The target is a response regulatory domain-containing protein from Bacteroidota.

Target sequence: MNARKKILVVDDNSIHLFLIQSILLDKNYDVTVADHPQKAVELVKQNEYHLIILDIMMPDMDGFQFLDFKNTLELNKNTPVIIVSAKTDSWSIKSAFDKGASDYITKPIENEIVVRKVRDILRKH

Starting nanobody binder, numbered sequentially along the chain: QVQLVESGGGLVQAGGSLRLSCAASGFTLSDVYTYWYRQAPGKEREWVAAISPKEGLTEYADSVKGRFTISRDNAKNTVYLQMNSLKPEDTAVYYCYVSDLRDYWGQGTQVTVSA

The predicted pose of the binder on its target:
């Protein structure tokens, strides 16, 4: 039996966090959520994920600082990251990729876009 | 010690209803996401419903939407799954699940829906 892909969703906005996880749960992914940066740090130290979905605009920790921390860990250094952000301009998107994002989802969160981008990234990795 | 105990399962005819309970000790259910999963014989475990901490937002798998309702009683530290219009394909062991820093699973309760 093949294990389900494990996805970590990090977002301090409870509505976005619940929406993304429910979309992915209904597609039979194994989903873990973190509603603040300290929980996300503890989770990536203890668990290996196939994908991290990360809201960059968290008040207590810059999401890029979290991404840098994750990249120091043997467990998750190669884990792809999808950035979630309200910014839609090409410069913000390019900046996220330059800083190590594997893909980008713009808000508002749309079911079909989440499903497609997650599927596509998990097929490559 | 964290413990999740499911109850309320049984045998019911198609079209009937059951209410499952998940009583928790060792942590407060209003502080965590609580999920119902189910597993039919020979199949992978599948997600059924979820309720968010504090606000009590709810979401459902498409296969149960409109028939099942998840709710939480904070005073009793208990989460419920009201299952209406039951179908034979709802037959499964139903599990209560909480994810915080660790994963906690109940031992499950059997629901059997006869034609």
């Amino acid at each position: 039996m093949n294990a389900r892909k494990k996805i970590l969703v990090v977002d301090d906005n409870s509505i976005h966090l619940f929406l993304i996880q429910s979309i992915l749960l209904d597609k039979n992914y194994d989903v873990t959520v973190a509603d603040h940066p300290q929980k996300a740090v503890e989770l990536v130290k203890q668990n290996e994920y196939h994908l991290i979905i990360l809201d960059i605009m968290m008040p207590d920790m810059d999401g890029f600082q979290f991404l840098d921390f994750k990249n120091t860990l043997e467990l998750n250094k190669n884990t792809p990251v999808i950035i979630v952000s309200a910014k839609t301009d090409s410069w913000s998107i390019k900046s996220a990729f330059d800083k190590g994002a594997s893909d980008y989802i713009t808000k508002p969160i749309e079911n079909e876009i989440v499903v497609r981008k997650v599927r596509d990234i998990l097929r490559k990795h | 010690q964290v413990q999740l105990v499911e109850s309320g399962g049984g045998l019911v005819q198609a079209g009937g209803s059951l209410r499952l309970s998940c009583a928790a000790s060792g942590f407060t259910l209003s502080d965590v996401y609580t999920y119902w999963y189910r597993q039919a014989p020979g199949k992978e475990r599948e997600w059924v419903a979820a309720i968010s901490p504090k606000e009590g937002l709810t979401e459902y798998a498409d296969s149960v939407k409109g028939r099942f309702t998840i709710s939480r009683d904070n005073a009793k530290n208990t989460v419920y799954l009201q299952m209406n219009s039951l179908k034979p394909e709802d037959t499964a062991v139903y599990y209560c699940y909480v994810s915080d820093l660790r994963d906690y699973w109940g031992q499950g309760t059997q629901v059997t829906v006869s034609a």

All structures and binding effects described here are predicted by computer rather than measured in a laboratory.

## Step 1: positions 33 and 57

Q: After changing the binder's tyrosine 33 to histidine and leucine 57 to phenylalanine, how does predicted binding compare with the reference (the best design so far, here the starting one)?

A: It is worse. In CDR1, Tyr33 lies against the target's Leu17, Phe18, Gln21 and Val33, while histidine reaches only Phe18 and Val33. In CDR2, Phe57 keeps leucine's contact with target Phe18 and adds Ser14 and Ile15. The smaller, more polar ring at 33 may be the cost, but the changes are not separated.

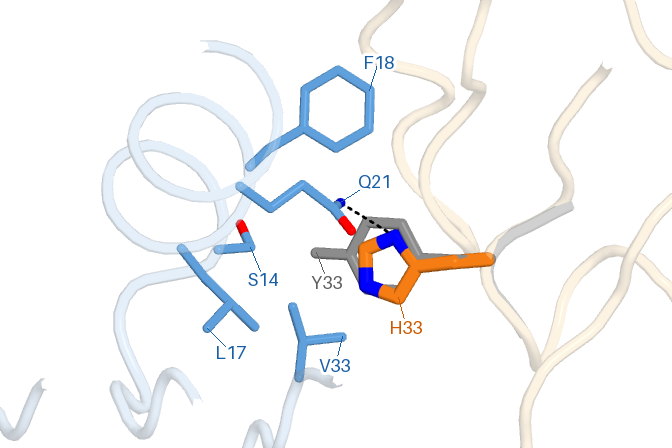
Tyrosine 33 to histidine near target Leu17, Phe18, Gln21 and Val33, with the old side chain gray, the new one orange and target residues blue. Each close-up shows one of several predicted models, with close polar atoms joined by dashes; the text counts only contacts that most of the models share.

## Step 2: positions 57 and 99

Q: Does changing leucine 57 to isoleucine and serine 99 to threonine improve predicted binding?

A: No, it makes binding far worse. In the reference, Leu57 rests on target Phe18, and Ser99 in CDR3 only grazes target Thr32 and Lys39. The variant cannot be placed reliably on the target. Both new side chains branch next to the backbone, which might strain either site.

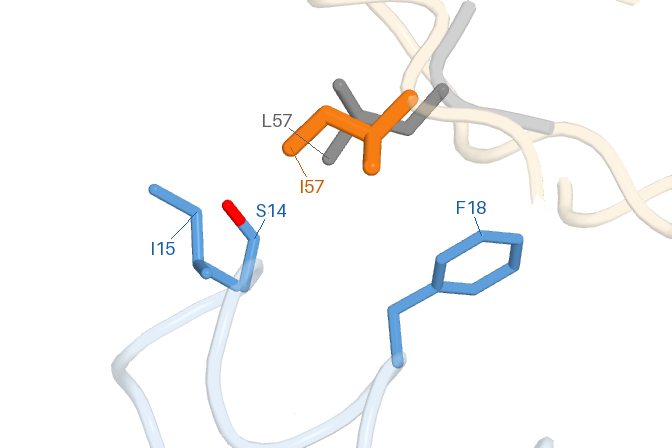
Leucine 57 to isoleucine, with target Ser14, Ile15 and Phe18.

## Step 3: position 55

Q: How does glutamate 55 to aspartate affect predicted affinity?

A: It probably lowers it sharply. Glu55 in CDR2 hydrogen bonds to Ser14, on the same target helix as Phe18, and with aspartate no dependable complex emerges. The charge is the same but the side chain is one carbon shorter, suggesting that reach matters here.

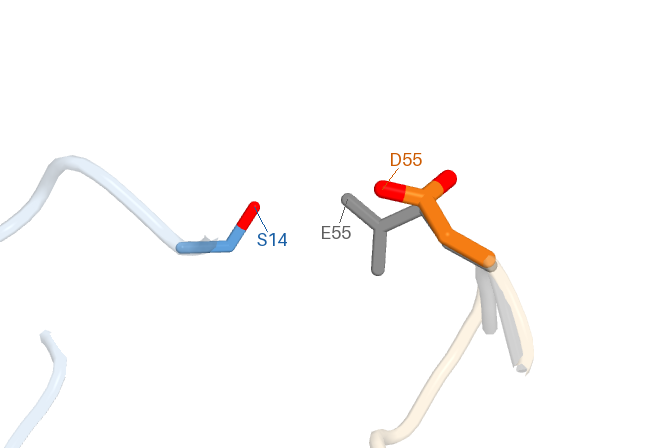
Glutamate 55 to aspartate, laid onto the reference's pose beside target Ser14.

## Step 4: positions 50, 57 and 101

Q: Is predicted binding diminished by alanine 50 to proline, leucine 57 to isoleucine and leucine 101 to isoleucine?

A: Yes, greatly. In the reference, CDR2's Ala50 and Leu57 both touch target Phe18, and CDR3's Leu101 meets Leu43 on another target helix. The variant's placement is uncertain. Proline could distort the backbone at 50, though Ile57, shared with step 2, is also a suspect.

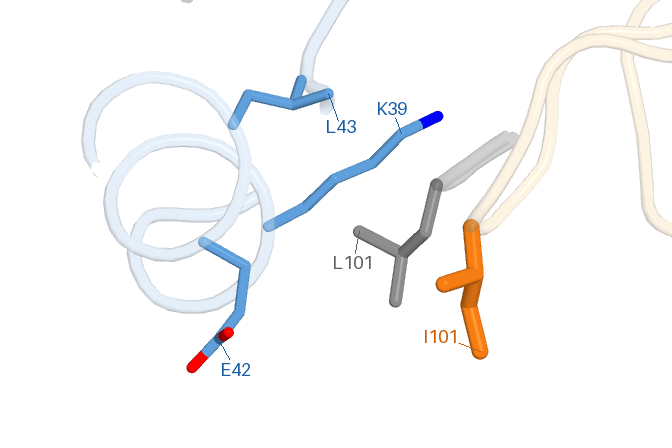
Leucine 101 to isoleucine, overlaid on the reference's pose near target Lys39, Glu42 and Leu43.

## Step 5: positions 31 and 55

Q: Which is predicted to bind more tightly, the reference or a variant with aspartate 31 to serine and glutamate 55 to aspartate?

A: The reference, by a wide margin. Asp31 in CDR1 has no lasting contact with the target, whereas Glu55 bonds to target Ser14. The variant finds no trustworthy binding position. Asp55 alone has that effect in step 3, so we learn only that Ser31 does not rescue it.

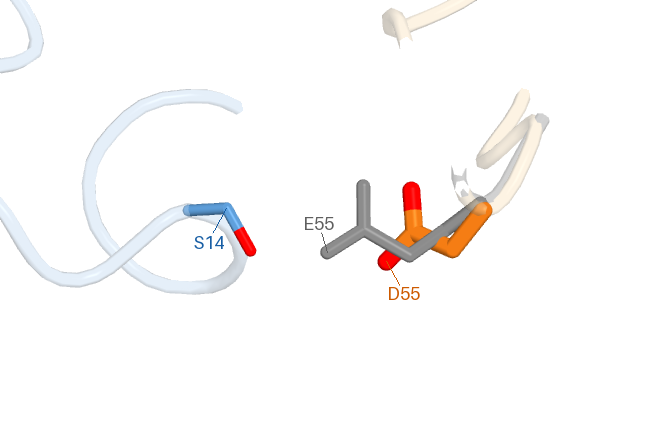
Glutamate 55 to aspartate, superimposed on the reference's pose next to target Ser14.

## Step 6: positions 35 and 57

Q: Is predicted binding gained or reduced with tyrosine 35 to glutamine and leucine 57 to tyrosine?

A: Much reduced. Tyr35 in CDR1 hydrogen bonds to target Gln21 and lies against both it and Leu25, while Leu57 touches target Phe18. No reliable complex is modelled for the variant. Glutamine can hydrogen bond but lacks a ring to cover Leu25, and the bulkier Tyr57 may also contribute.

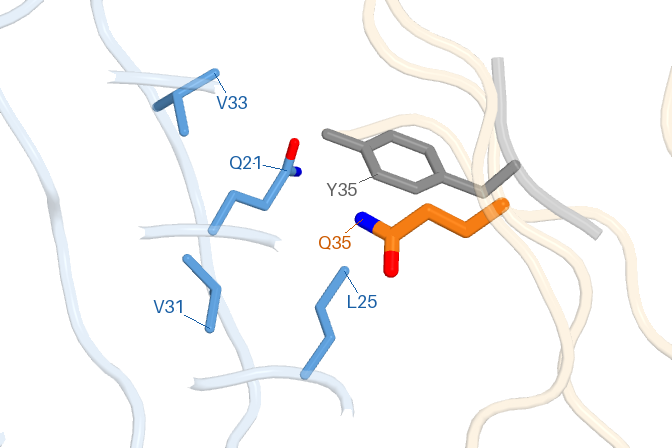
Tyrosine 35 to glutamine, with target Gln21, Leu25, Val31 and Val33.

## Step 7: positions 59 and 101

Q: Following glutamate 59 to serine and leucine 101 to tyrosine, how does predicted binding compare with the reference?

A: It is better. Glu59 in CDR2 leans on target Phe18 and Ser22; serine keeps the first contact and hydrogen bonds to Ser22. Tyr101 trades target Leu43 for Lys39 and Glu42, whose long side chains offer a surface for its ring.

Either change could explain the gain. It comes even though binder Tyr35 no longer presses against Gln21 and binder Asp62 loses a backbone hydrogen bond to target Asp26. Both changes carry forward into the new reference.

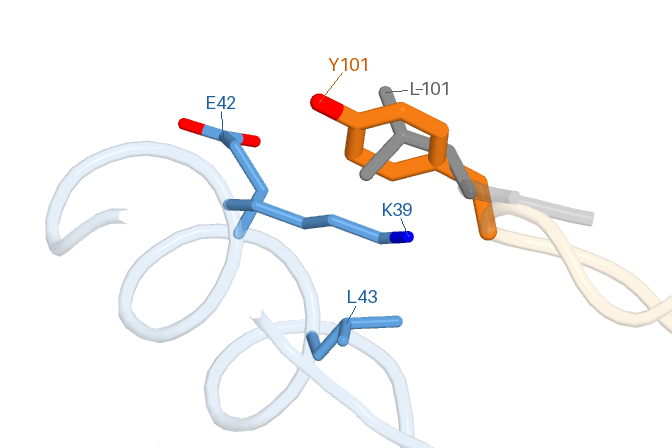
Leucine 101 to tyrosine, with target Lys39, Glu42 and Leu43.

## Step 8: positions 33 and 51

Q: Does changing tyrosine 33 to leucine and isoleucine 51 to leucine improve predicted binding?

A: No, it makes binding worse. Tyr33 spans the target's Phe18, Gln21 and Val33, but leucine meets only Phe18. Position 51 in CDR2 merely brushes Phe18 either way. Contacts return elsewhere, including a salt bridge from framework Glu44 to target Arg4, without making up the difference. As in step 1, reduced coverage at 33 is a plausible cause.

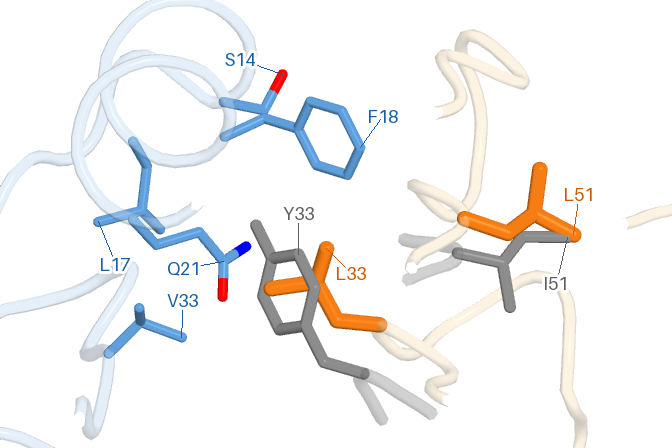
Tyrosine 33 to leucine and isoleucine 51 to leucine, near target Phe18, Gln21 and Val33.

## Step 9: positions 57 and 99

Q: How do leucine 57 to serine and serine 99 to methionine affect predicted affinity?

A: They probably leave it about the same. Ser57 retains target Phe18 but gives up Ile15, which leucine touches in this reference. The longer Met99 settles against target Thr32, which serine only skims. The binder's Glu44 and Asp62 also regain their bonds to Arg4 and Asp26. Gains and losses may cancel, and the reference stays.

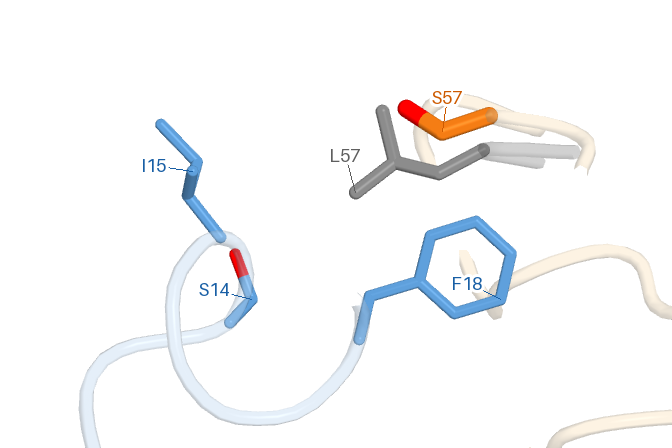
Leucine 57 to serine, with target Ser14, Ile15 and Phe18.

## Step 10: positions 50, 59 and 101

Q: Is predicted binding diminished by alanine 50 to aspartate, serine 59 to threonine and tyrosine 101 to glutamine?

A: Yes, severely. In the reference, Ala50 and Ser59 touch target Phe18, Ser59 bonds to target Ser22, and Tyr101 covers target Lys39 and Glu42. How the variant would sit is unresolved. A charge against the oily Phe18 ring is likely costly, but the added branch at 59 or the lost ring at 101 could also matter.

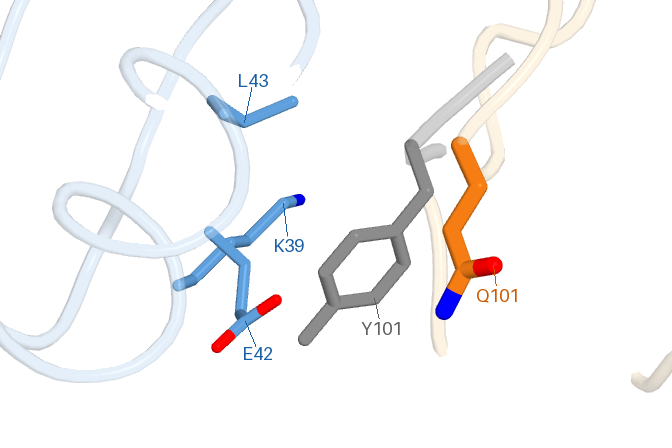
Tyrosine 101 to glutamine, laid onto the reference's pose near target Lys39, Glu42 and Leu43.

## Step 11: position 59

Q: Which is predicted to bind more tightly, the serine 59 to isoleucine variant or the reference?

A: The reference, by far. Isoleucine touches target Phe18 and Ser22 but cannot make serine's hydrogen bond. The binder's Ala50 and Ser52 lose Phe18, and its framework Trp47 loses target Asp26. New bonds from binder Tyr97 to target Thr32 and binder Asp103 to target Lys6 do not compensate. Since the long, flexible glutamate fits here in the starting design, a stiff, branched side chain may be shifting the binder on the helix.

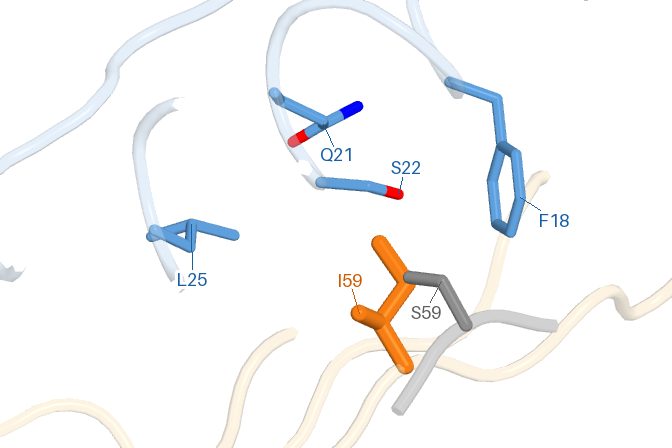
Serine 59 to isoleucine, with target Phe18, Gln21, Ser22 and Leu25.

## Step 12: positions 33 and 99

Q: Is predicted binding gained or reduced with tyrosine 33 to leucine and serine 99 to tyrosine?

A: Greatly reduced. The variant has no well-defined position on the target. It gives up the ring that spans target Phe18, Gln21 and Val33, and adds one where Ser99 just reaches target Thr32. Leu33 accompanies a milder loss in step 8, so Tyr99 may add crowding, though it is not tested alone.

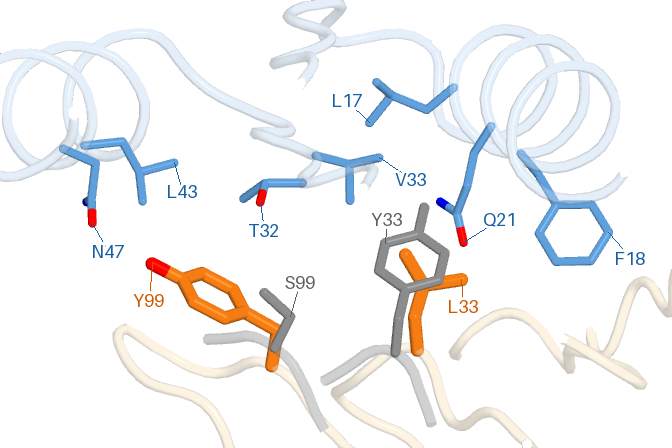
Tyrosine 33 to leucine and serine 99 to tyrosine, near target Phe18, Gln21, Thr32 and Val33.

## Step 13: positions 50 and 55

Q: Following alanine 50 to serine and glutamate 55 to lysine, how does predicted binding compare with the reference?

A: It is far worse. Serine brings a polar hydroxyl to where Ala50 meets target Phe18, and lysine reverses the charge of the residue that bonds to target Ser14. The variant cannot be docked with confidence. Lysine cannot accept a hydrogen bond as glutamate does, but either change could be responsible.

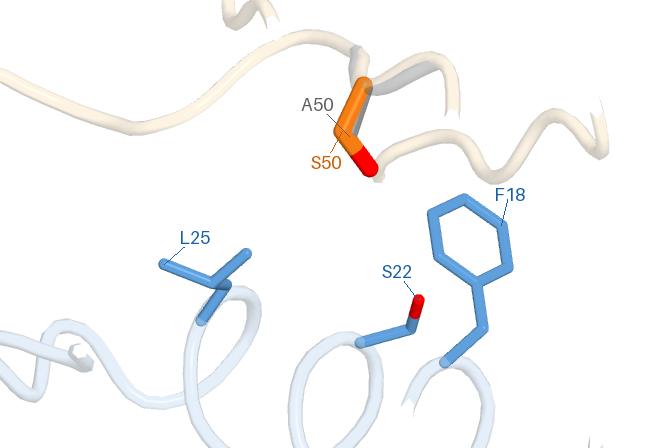
Alanine 50 to serine, overlaid on the reference's pose near target Phe18, Ser22 and Leu25.

## Step 14: position 35

Q: Does tyrosine 35 to asparagine improve predicted binding?

A: No, it makes binding much worse, leaving no credible arrangement of the complex. Asparagine is probably too short to bond to target Gln21 and too polar to replace the ring against Leu25. This single change supports the idea that losing Tyr35 also matters in step 6.

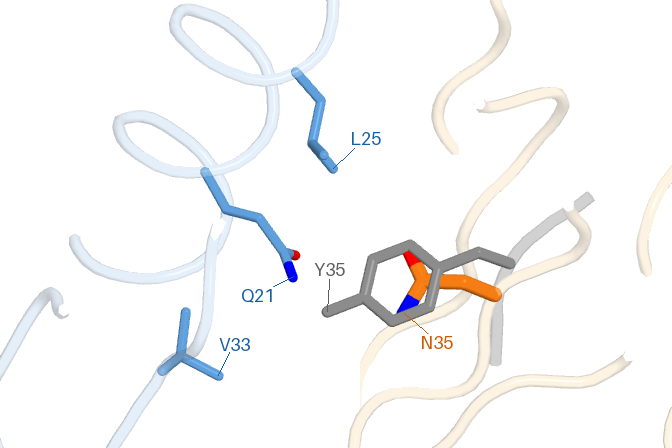
Tyrosine 35 to asparagine, with target Gln21, Leu25 and Val33.

## Step 15: position 99

Q: How does serine 99 to lysine affect predicted affinity?

A: It probably raises it. Serine hardly reaches the target strand carrying Asp30 and Thr32. Lysine lies along Thr32, hydrogen bonds to it and forms a salt bridge with Asp30. Methionine also reaches Thr32 in step 9 without a net gain, so the charged tip likely matters, although that step changes position 57 too.

Elsewhere, contact with target Gln21 is lost by binder Tyr33 and increased by Tyr35, and binder Asp62 regains its backbone bond to Asp26. Lys99 joins the reference.

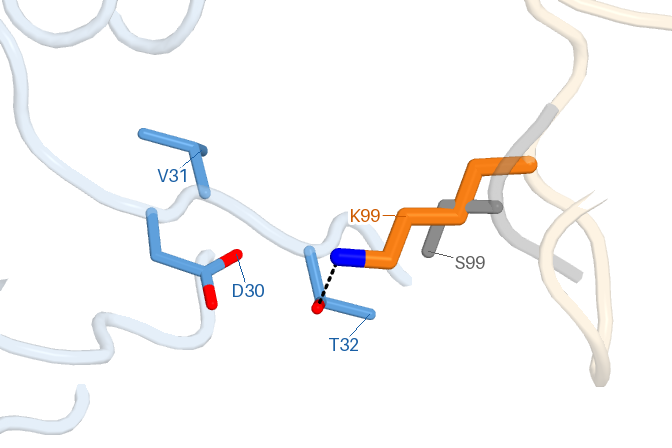
Serine 99 to lysine, with target Asp30, Val31 and Thr32.

## Step 16: position 52

Q: Is predicted binding diminished in the serine 52 to valine variant?

A: Yes, heavily. Ser52 is among the CDR2 residues surrounding target Phe18, and with valine the binder's placement becomes unreliable. A hydrophobic group might seem suited to that ring, but valine's branch may crowd it, or the loop may need a polar residue here.

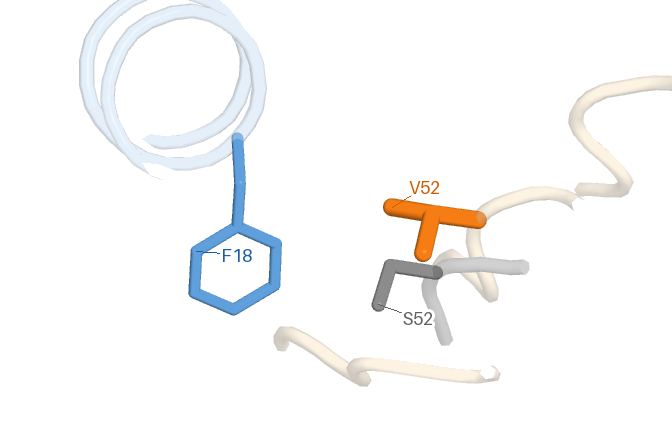
Serine 52 to valine, beside target Phe18.

## Step 17: positions 35, 59 and 100

Q: Which is predicted to bind more tightly, the reference or a variant with tyrosine 35 to aspartate, serine 59 to lysine and aspartate 100 to glutamate?

A: The reference, by a large margin. The changes disturb Tyr35's hold on target Gln21 and Leu25, Ser59's bond to target Ser22, and the salt bridge from CDR3's Asp100 to target Lys39. No convincing complex results. Given step 14, losing Tyr35 could be enough, so the other two changes cannot be judged.

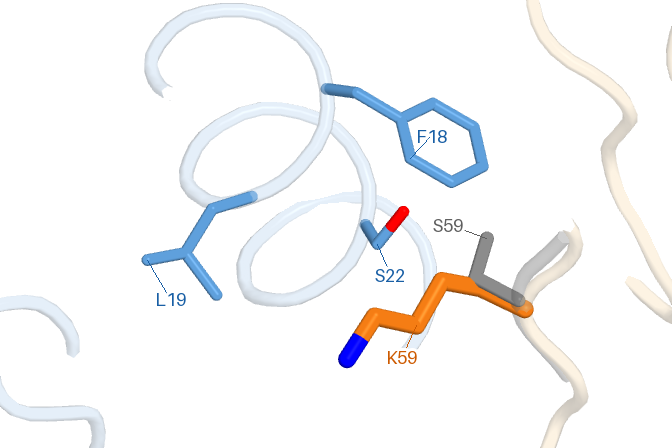
Serine 59 to lysine, with target Phe18, Leu19 and Ser22.

## Step 18: positions 31, 51 and 103

Q: Is predicted binding gained or reduced with aspartate 31 to glutamate, isoleucine 51 to phenylalanine and aspartate 103 to proline?

A: Gained. Positions 31 in CDR1 and 103 in CDR3 make no consistent target contact before or after, and position 51 still only grazes target Phe18. Binder Tyr33 recovers its contact with target Gln21 as Tyr35 eases away from it. The contacts do not explain the gain, which might come from loop shape or stiffness. All three changes enter the reference.

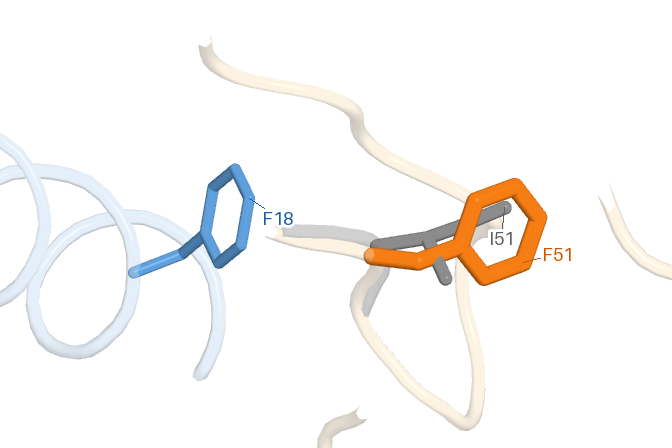
Isoleucine 51 to phenylalanine, near target Phe18.

## Step 19: positions 52 and 54

Q: Following serine 52 to glutamine and lysine 54 to tyrosine, how does predicted binding compare with the reference?

A: It is worse. Gln52 touches target Phe18 as serine does. In CDR2, Tyr54 adds a hydrogen bond to target Asp35 where lysine has no regular partner, and binder Tyr35 again presses against target Gln21. These contacts do not account for the loss, so the reference is kept despite the variant's extra bond.

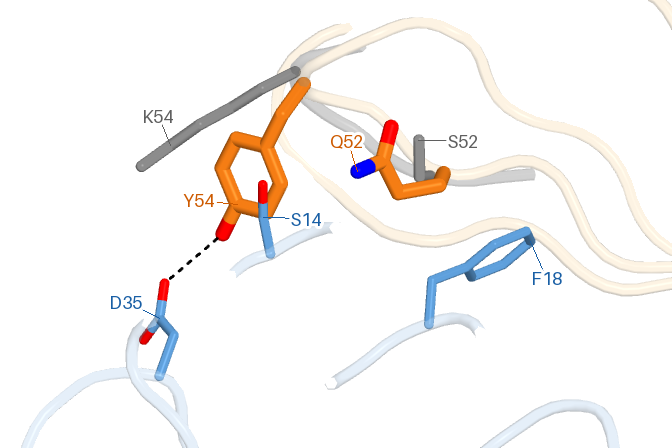
Serine 52 to glutamine and lysine 54 to tyrosine, with target Ser14, Phe18 and Asp35.

## What the predictions favor

The best design comes from step 18 and carries Glu31, Phe51, Ser59, Lys99, Tyr101 and Pro103. It has a confidently modelled interface and is predicted to bind far better than the starting design.

Final sequence: QVQLVESGGGLVQAGGSLRLSCAASGFTLSEVYTYWYRQAPGKEREWVAAFSPKEGLTSYADSVKGRFTISRDNAKNTVYLQMNSLKPEDTAVYYCYVKDYRPYWGQGTQVTVSA

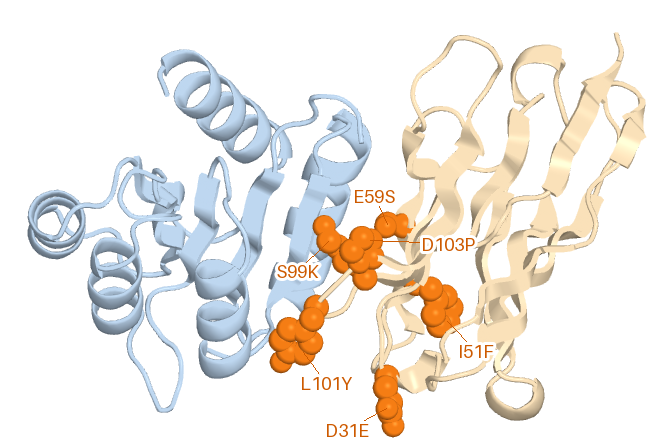
The final complex, with the target pale blue, the binder pale orange and side chains that differ from the start as orange spheres.

The predictions favor a binder that cradles the target helix from Ser14 to Asp26. Around Phe18, that means small Ala50 and Ser52, with Leu57 also reaching Ile15. Glu55 supplies the length to bond to Ser14, and Ser59 a compact hydroxyl for Ser22. Tyrosines at 33 and 35 cover Phe18, Gln21, Leu25 and Val33, with Tyr35 bonding to Gln21. From the framework, Trp47 lies over Ser22, Leu25 and Asp26, while Arg45 and Asp62 make backbone hydrogen bonds with Arg4 and Asp26.

In CDR3, the predictions favor matched charges, with a long, positive Lys99 for the target's Asp30 and Thr32 and a negative Asp100 for its Lys39. Beside them, the ring of Tyr101 rests against target Lys39 and Leu43 in the final model.

The clearest things to avoid, each tested alone, are shortening Glu55, swapping Tyr35 for a small polar residue, and placing a branched hydrophobic side chain at 52 or 59. Replacing Tyr33 or Ala50, or putting isoleucine at 57, also goes with weaker predicted binding, though only in combination with other changes.